The target is an MPN domain-containing protein from Pediococcus, possibly a single domain of it.

Target sequence: MKNKTPVKQIKTARRPFDEMAQYTNEELLQIFLSEELSSANQKKMIENFWRLVPDISLFALLYNSEKRQIFSDYPHLNRQFLACLELGRRVELAPHKIVGEIFGSRQIGEHLIHIQKSYRQERLTLLCLNTKNKIIFQKMIFKGGLNSATVHPREIFFEALRVSANKIMVTHNHPSGDVSPSQQDIQFTKRLKECGILMGIELLDHIITGTEAYYSFAEQHLI

Starting nanobody (VHH), numbered sequentially rather than by an antibody scheme: QVQLQESGGGLVQAGGSLRLSCAASRSLSSSYVRNWYRQPPGMQRELVATIFSNDTIVYADSVKGRFTISRDRARNTVYLQMNSLKPEDTGVYYCNAGRIRRGGLPHGDYWGQGTQVTVSS

Modelled complex:
């Protein structure tokens, strides 16, 4: 039986609930496989995982057929693995974080990185909020390989009015990973803020995500 | 451990021009955006202009059309050309390298010491 934590419990006293966070990706795979497979079969399945997913960030880009091949010798275990990953994704995105929830650009920005890093195309998403900053409606407004000039404020405010939003937030991803706004992003954001003032539906923030970072217009004092 | 040094401030008549420079002691990564702020007498510091790593530029409404931010990457220097100066432009001007938020290690902003700009009527 191998030592599970050679890296060790360094400075975990501040977050004792993060036992799993101390493990490497390899160790997490071993934990998942340990009750079902011999050590030799565990090694084989872990090797196949990395062959298909050379970098953990690439998992979200696999087609369903590729996901079914990860532990293909053990299709029931493979299905359980995929279900656990989907549950983990849902836990991170769970609506219980929405109740009284947007506390600031950092809190929501870090979650949006996680949600949006798998998007292969730019997507603009509207978040509609009530007076307590709870997200009451989410909708992808635009998806595609076209520039942002195709998104007009009327489409944003149509949805916001329909759900009686008090405030809105918009977010989009840059697949390149560079979160710097384009000039078009800046012009769109200013126009949307001006429309929000007139409509009585405040734009709280525009958040751009990359693969590991976010940019907030509100934090950078652009709105 | 980057030092930002402003220069180019001074006294100028209304309608005049000044060019501020902000030299960084070394190049900064793409995780930083370069800013100019100003602090008018007795007021809070306010953003004046921003230049992003992709050369996108933003100005405060109060200076749009009169001020121009630019960059010389080889000299690690950012400039603020201030034209048609008004008395309300008076204040201490600070350059800043602001951190775009990234996962992982924390990294603080860098600030210059400030340079005084005084616009007389």
């Amino acid at each position: 039986m191998k030592n599970k934590t050679p890296v060790k419990q360094i400075k975990t006293a501040r977050r004792p609930f993060d036992e799993m966070a101390q493990y490497t990706n390899e160790e997490l795979l071993q934990i998942f496989l340990s009750e079902e497979l011999s050590s030799a079969n565990q090694k084989k399945m872990i090797e196949n995982f990395w062959r298909l997913v050379p970098d953990i960030s690439l998992f979200a880009l696999l087609y369903n057929s590729e996901k079914r091949q990860i532990f293909s010798d053990y299709p029931h275990l493979n299905r359980q693995f995929l279900a656990c990953l989907e549950l983990g994704r849902r836990v991170e995105l769970a609506p219980h974080k929405i109740v009284g929830e947007i506390f600031g650009s950092r809190q929501i920005g870090e979650h949006l990185i996680h949600i949006q890093k798998s998007y292969r195309q730019e997507r603009l998403t509207l978040l509609c909020l009530n007076t307590k900053n709870k997200i009451i409606f989410q909708k992808m407004i635009f998806k595609g390989g076209l520039n942002s000039a195709t998104v007009h404020p009327r489409e944003i405010f149509f949805e916001a009015l329909r759900v009686s939003a008090n405030k809105i937030m918009v977010t989009h991803n840059h697949p390149s990973g560079d979160v710097s706004p384009s000039q078009q992003d800046i012009q769109f954001t200013k126009r949307l803020k001006e429309c929000g003032i007139l409509m009585g539906i405040e734009l709280l923030d525009h958040i751009i995500t990359g693969t590991e970072a976010y940019y907030s217009f509100a934090e950078q004092h652009l709105i | 451990q980057v030092q930002l040094q402003e220069s180019g401030g001074g006294l100028v008549q209304a309608g005049g021009s000044l060019r501020l420079s902000c030299a960084a002691s070394r190049s900064l990564s793409s995780s930083y955006v370069r800013n100019w702020y100003r602090q008018p007498p007795g007021m809070q510091r306010e953003l004046v202009a921003t230049i992003f790593s992709n050369d996108t530029i933003v100005y405060a409404d109060s200076v749009k059309g009169r001020f121009t931010i630019s960059r010389d990457r080889a000299r690690n220097t950012v400039y603020l050309q201030m034209n048609s100066l008004k008395p309300e432009d008076t204040g201490v001007y600070y350059c800043n390298a602001g951190r775009i938020r990234r996962g992982g290690l924390p990294h603080g902003d860098y600030w210059g010491q400030g340079t005084q700009v005084t616009v007389s009527s």

All structures here are computed, and so is every judgement of whether a change raises, lowers or preserves binding; nothing is measured.

## Round 1: T56I and I57A

In the binder's CDR2, Thr56 hydrogen-bonds to the backbone of target Pro181 and rests against Gln183 and Ile186, while binder Ile57 grazes Gln183. What happens to predicted affinity when T56I and I57A are introduced?

It falls, so the starting design remains the baseline. The variant cannot be placed reliably on the target. Isoleucine lacks threonine's hydroxyl and is bulkier, but the cost could come from either substitution.

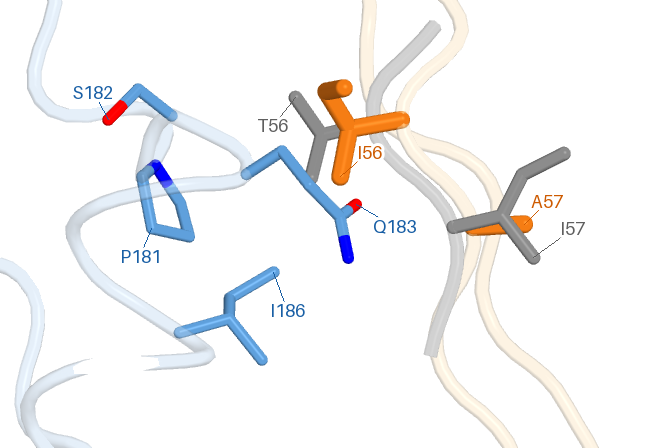
T56I and I57A near target Pro181, Ser182, Gln183 and Ile186, with old side chains gray, new ones orange and target residues blue. In every panel, a dashed line is a polar contact in that particular model; the description keeps to bonds found in a majority of the models.

## Round 2: I100V

Ile100, in the binder's CDR3, lies against target Val179. Does I100V reduce predicted affinity?

No, it stays about level, and the baseline stands. Valine keeps the branched, nonpolar character, which may suffice, though the variant's pose is too uncertain to show its contacts.

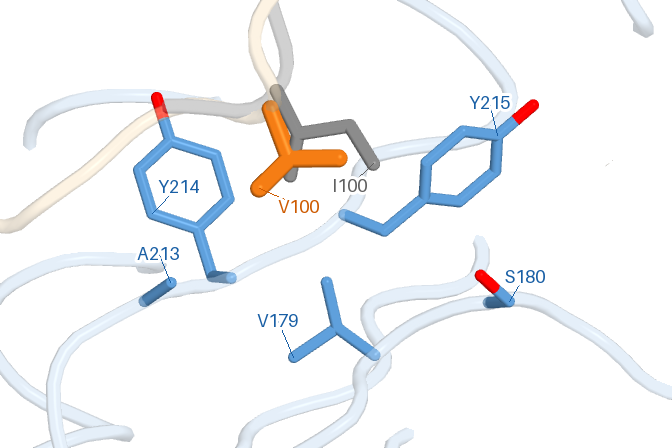
I100V beside target Val179, Ser180, Ala213, Tyr214 and Tyr215.

## Round 3: G103L

Binder Gly103, in CDR3, makes a backbone-to-backbone hydrogen bond with target Glu212. Does G103L weaken or strengthen the modelled association?

It strengthens it, and G103L enters the baseline. Leucine keeps the backbone bond and settles against target Glu110, Ile113 and Glu212. It probably helps by covering nonpolar helix surface that glycine leaves bare.

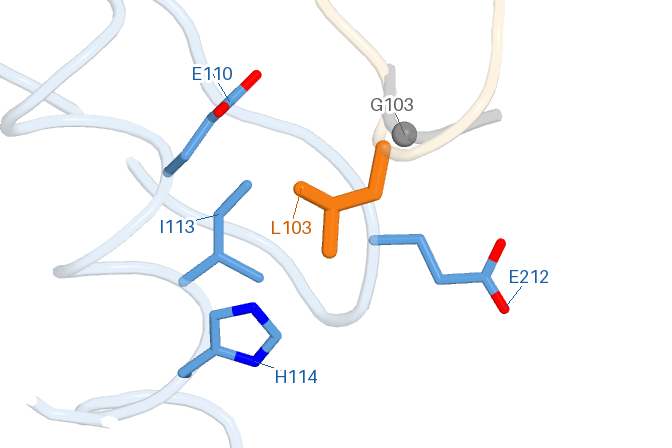
G103L with target Glu110, Ile113, His114 and Glu212.

## Round 4: T50S, F52W, R101W and R102L

In the binder's CDR2, Thr50 brushes target Leu222, and Phe52 nestles among Ser180, Pro181, Tyr215 and Leu222. In CDR3, Arg101 lies along target Tyr214, bonds to its backbone and forms a salt bridge with Glu219, despite the nearby positive Arg106. Binder Arg102 contacts target Ala213. Does a variant with T50S, F52W, R101W and R102L lose predicted affinity?

Yes, a great deal, and it is set aside. No dependable pose emerges. Tryptophan may crowd the Phe52 site, and R101W removes the charge behind the salt bridge, but the effects cannot be separated.

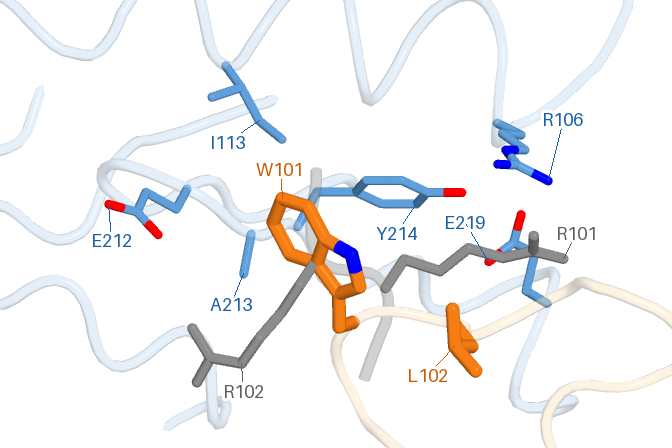
R101W and R102L overlaid on the baseline pose, with target Arg106, Ile113, Glu212, Ala213, Tyr214 and Glu219.

## Round 5: S53K and L103H

Binder Ser53 hydrogen-bonds to target Ser180, and binder Leu103 covers Glu110, Ile113 and Glu212. Do S53K and L103H improve complementarity in the model?

No, predicted binding worsens sharply, and neither is kept. The binder's placement becomes uncertain. Lysine may be too long for serine's close hydrogen bond, and histidine may be too polar for target Ile113; either or both could be responsible.

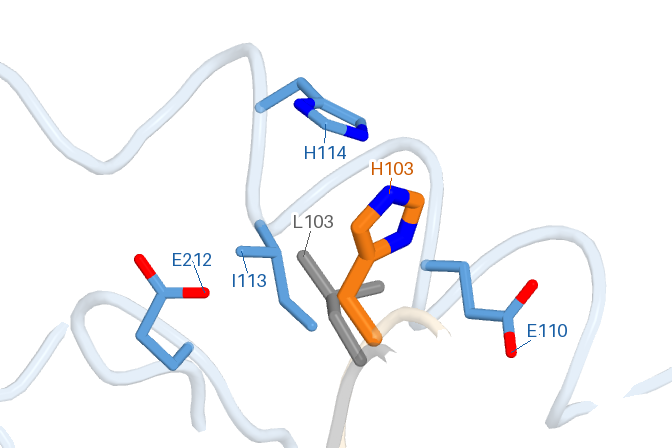
L103H near target Glu110, Ile113, His114 and Glu212.

## Round 6: S31N and I57T

The binder's Ser31, in CDR1, has no consistent target contact, and its Ile57 only skims target Gln183. How does predicted affinity respond to S31N and I57T?

It holds steady, as does the baseline. Asn31 also stays clear, and Thr57 faintly touches target Gln183 and Ile186. Both positions seem too peripheral for these changes to matter.

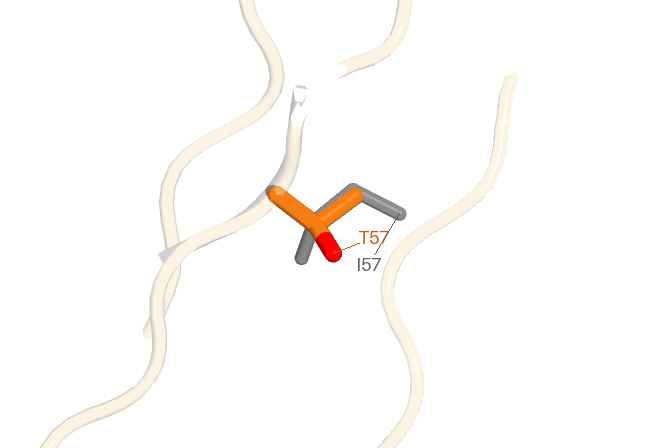
I57T, with no target residue close enough to be drawn.

## Round 7: R102F

Binder Arg102 sits against target Ala213. Does R102F reduce the expected affinity?

Yes, it does, so arginine stays. Phenylalanine meets the same Ala213, and the contacts do not explain the drop. A rigid ring may simply suit this loop position poorly.

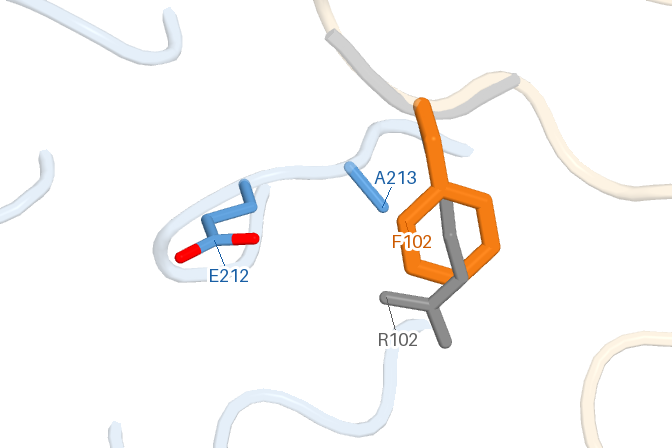
R102F beside target Glu212 and Ala213.

## Round 8: F52E

Binder Phe52 fills the space between target Ser180, Pro181, Tyr215 and Leu222. Is F52E predicted to weaken or strengthen the association?

It weakens it greatly and is dropped. The model finds no trustworthy pose. This lone substitution puts a negative charge into a largely nonpolar patch, probably sacrificing the ring's packing while making the site costly to bury.

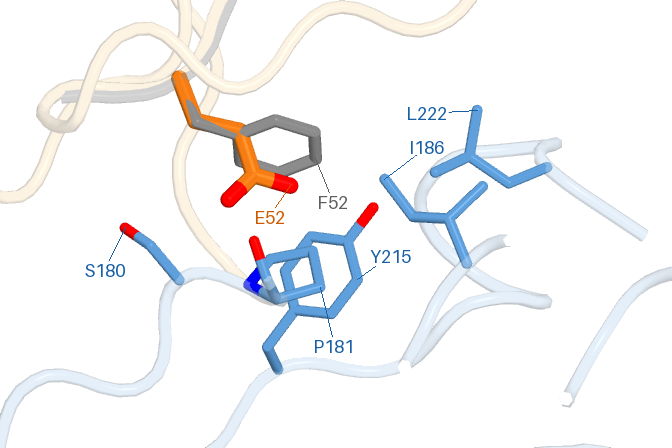
F52E overlaid on the baseline pose, among target Ser180, Pro181, Ile186, Tyr215 and Leu222.

## Round 9: L103R

Binder Leu103 leans on target Glu110, Ile113 and Glu212. Does the L103R variant lose predicted affinity?

Yes, and leucine is retained. Arginine keeps the backbone bond and the Ile113 contact, but gives up packing against the glutamates and forms no salt bridge with them. It also approaches target Lys117, so charge repulsion likely compounds a poorer fit.

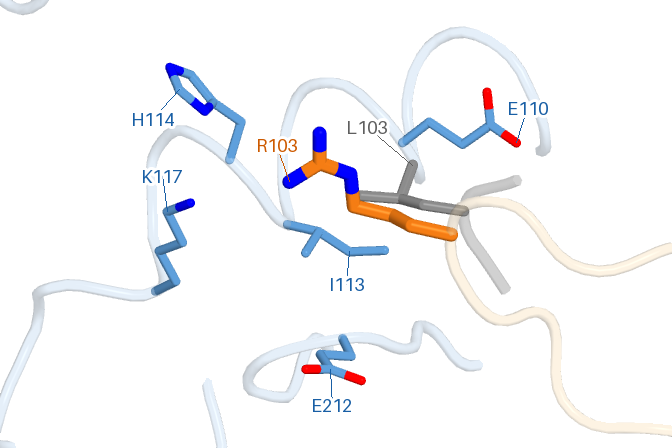
L103R with target Glu110, Ile113, His114, Lys117 and Glu212.

## Round 10: V58A and R102V

Val58, in the binder's CDR2, touches target Ile186 and Leu222, while binder Arg102 meets Ala213. Do V58A and R102V improve the modelled fit?

Yes, predicted binding improves, and both join the baseline. Ala58 keeps the Ile186 contact, Val102 lightly brushes target Glu212 and Ala213, and the binder's framework Tyr37 gains a hydrogen bond to target His221. Smaller side chains may let the binder settle differently, though neither substitution can be credited alone.

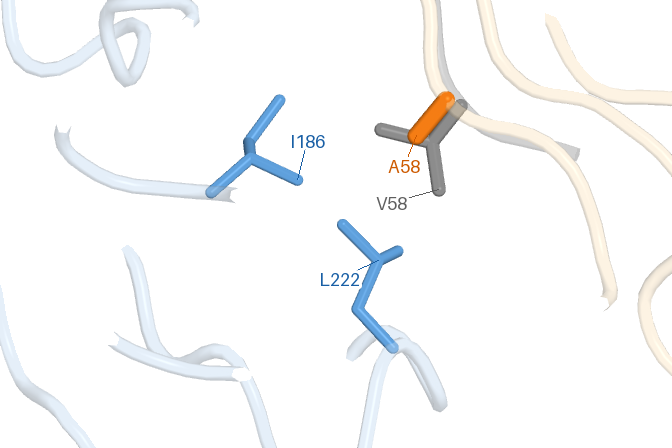
V58A near target Ile186 and Leu222.

## Round 11: S31F and G98N

Neither binder Ser31 nor Gly98, in CDR3, contacts the target consistently. What becomes of predicted affinity with S31F and G98N?

It is essentially unchanged, and the pair is not adopted. Phe31 just reaches target Ala213, and Asn98 hydrogen-bonds to target Gln220. That bond may do little more than replace bonds to water.

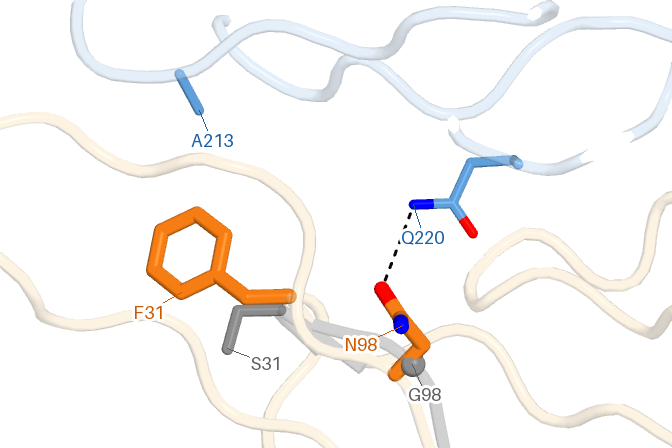
G98N and S31F with target Ala213 and Gln220.

## Round 12: T56V, G98N, I100V and H107P

Binder Thr56 bonds to the backbone of target Pro181 and touches Gln183, and binder Ile100 meets Val179. The binder's Gly98 and His107, both in CDR3, have no lasting target contact. Do T56V, G98N, I100V and H107P together reduce predicted affinity?

No, they raise it, and all four enter the baseline. Val56 gives up the hydrogen bond and lies against target Ser182 and Gln183. Asn98 bonds to target Gln220, Val100 stays on Val179, and Pro107 remains off the interface. Binder Arg101 stops pressing against target Arg106.

Proline might stiffen CDR3, but no substitution is isolated here. The bond from Thr56 appears dispensable, so its loss alone is an unlikely explanation for round 1.

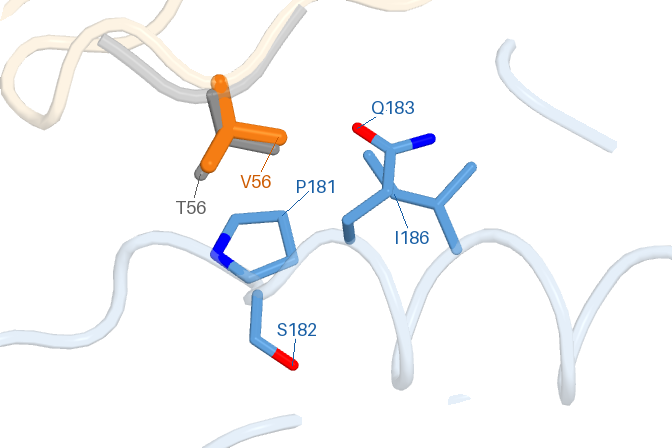
T56V beside target Pro181, Ser182, Gln183 and Ile186.

## Round 13: S31F and D109S

Binder Ser31 and Asp109, in CDR3, have no regular partner on the target. Do S31F and D109S weaken or strengthen the computed association?

They do neither, and the baseline stays. Phe31 now rests against target Glu212 and Ala213, while Ser109 remains unengaged. Elsewhere, binder Leu47 loses contact with target Leu222 and binder Ala58 with Ile186, although binder Asp61 escapes the like-charged target Glu194. Gains and losses may cancel.

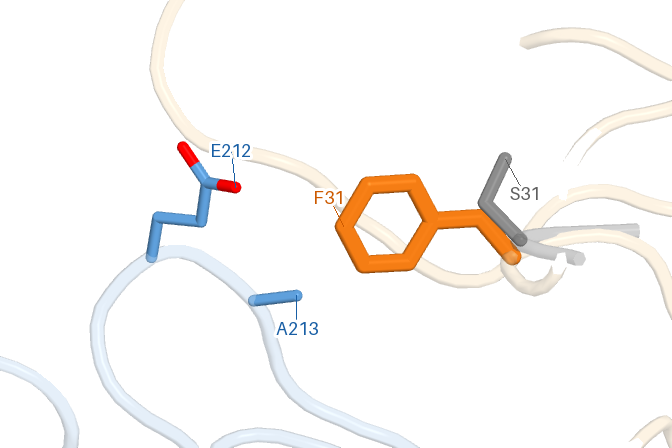
S31F near target Glu212 and Ala213.

## Round 14: N98Y and P107L

Binder Asn98 hydrogen-bonds to target Gln220, and binder Pro107 sits off the interface. Does a variant with N98Y and P107L lose predicted affinity?

No, it is about preserved, and the baseline is unchanged. Tyr98 bonds to target Glu219 and lies against Gln220, Leu107 finds no steady partner, and binder Val102 loses its packing against target Ala213. Position 98 seems to accept different hydrogen-bonding groups, and proline at 107 does not look essential.

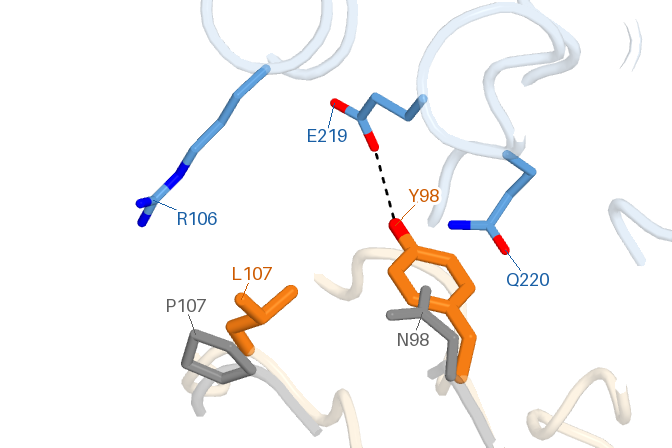
N98Y and P107L with target Arg106, Glu219 and Gln220.

## Round 15: T50S, S53M, N98S and V100I

Binder Thr50 grazes target Leu222, Ser53 bonds to target Ser180, Asn98 bonds to target Gln220, and Val100 touches target Val179. Do T50S, S53M, N98S and V100I improve modelled complementarity?

No, predicted binding worsens, and none is kept. Ser50, Ser98 and Ile100 preserve their predecessors' contacts, but Met53 only skims target Ser180, and binder Val102 slips from target Ala213. The lost hydrogen bond at 53 is a plausible cause, though untested alone.

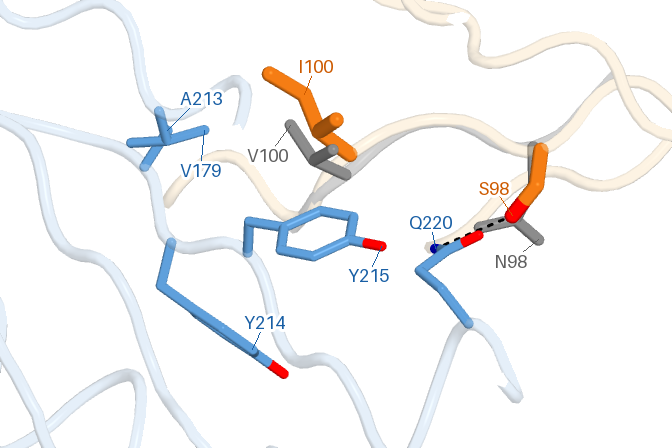
V100I and N98S with target Val179, Ala213, Tyr214, Tyr215 and Gln220.

## The final design

The best design is the baseline from round 12, carrying T56V, V58A, G98N, I100V, R102V, G103L and H107P. It is predicted to bind far better than the start, with moderate confidence in the interface.

Final sequence: QVQLQESGGGLVQAGGSLRLSCAASRSLSSSYVRNWYRQPPGMQRELVATIFSNDVIAYADSVKGRFTISRDRARNTVYLQMNSLKPEDTGVYYCNANRVRVLGLPPGDYWGQGTQVTVSS

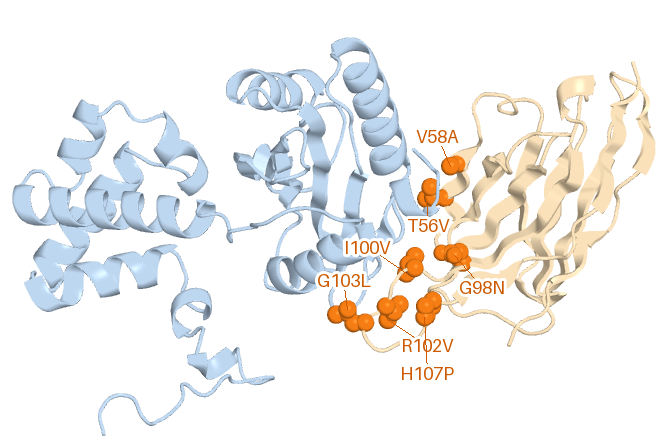
The whole final complex, with the target pale blue, the binder pale orange and side chains that differ from the start as orange spheres.

## What does this target want from a binder?

The predictions most clearly favor phenylalanine at binder position 52, against target Pro181, Tyr215 and Leu222, and leucine at 103, against Ile113 and the neighboring glutamates. Around these, the favored design uses binder Ser53 to bond with target Ser180, Asn54 with the Pro181 backbone, and Arg101 and Leu103 with the backbones of Tyr214 and Glu212.

Compact nonpolar side chains suit binder positions 56, 58, 100 and 102, though that evidence comes mostly from combined substitutions. The binder's framework also takes part: Tyr37 and Leu47 meet target His221, and Asp61 forms a salt bridge with target Lys190. Binder positions 31, 98 and 107 appear tolerant.

The predictions disfavor glutamate at binder position 52, arginine at 103 and phenylalanine at 102. Long side chains at 53 also warrant caution, since both variants carrying one are predicted to bind less well, albeit alongside other changes.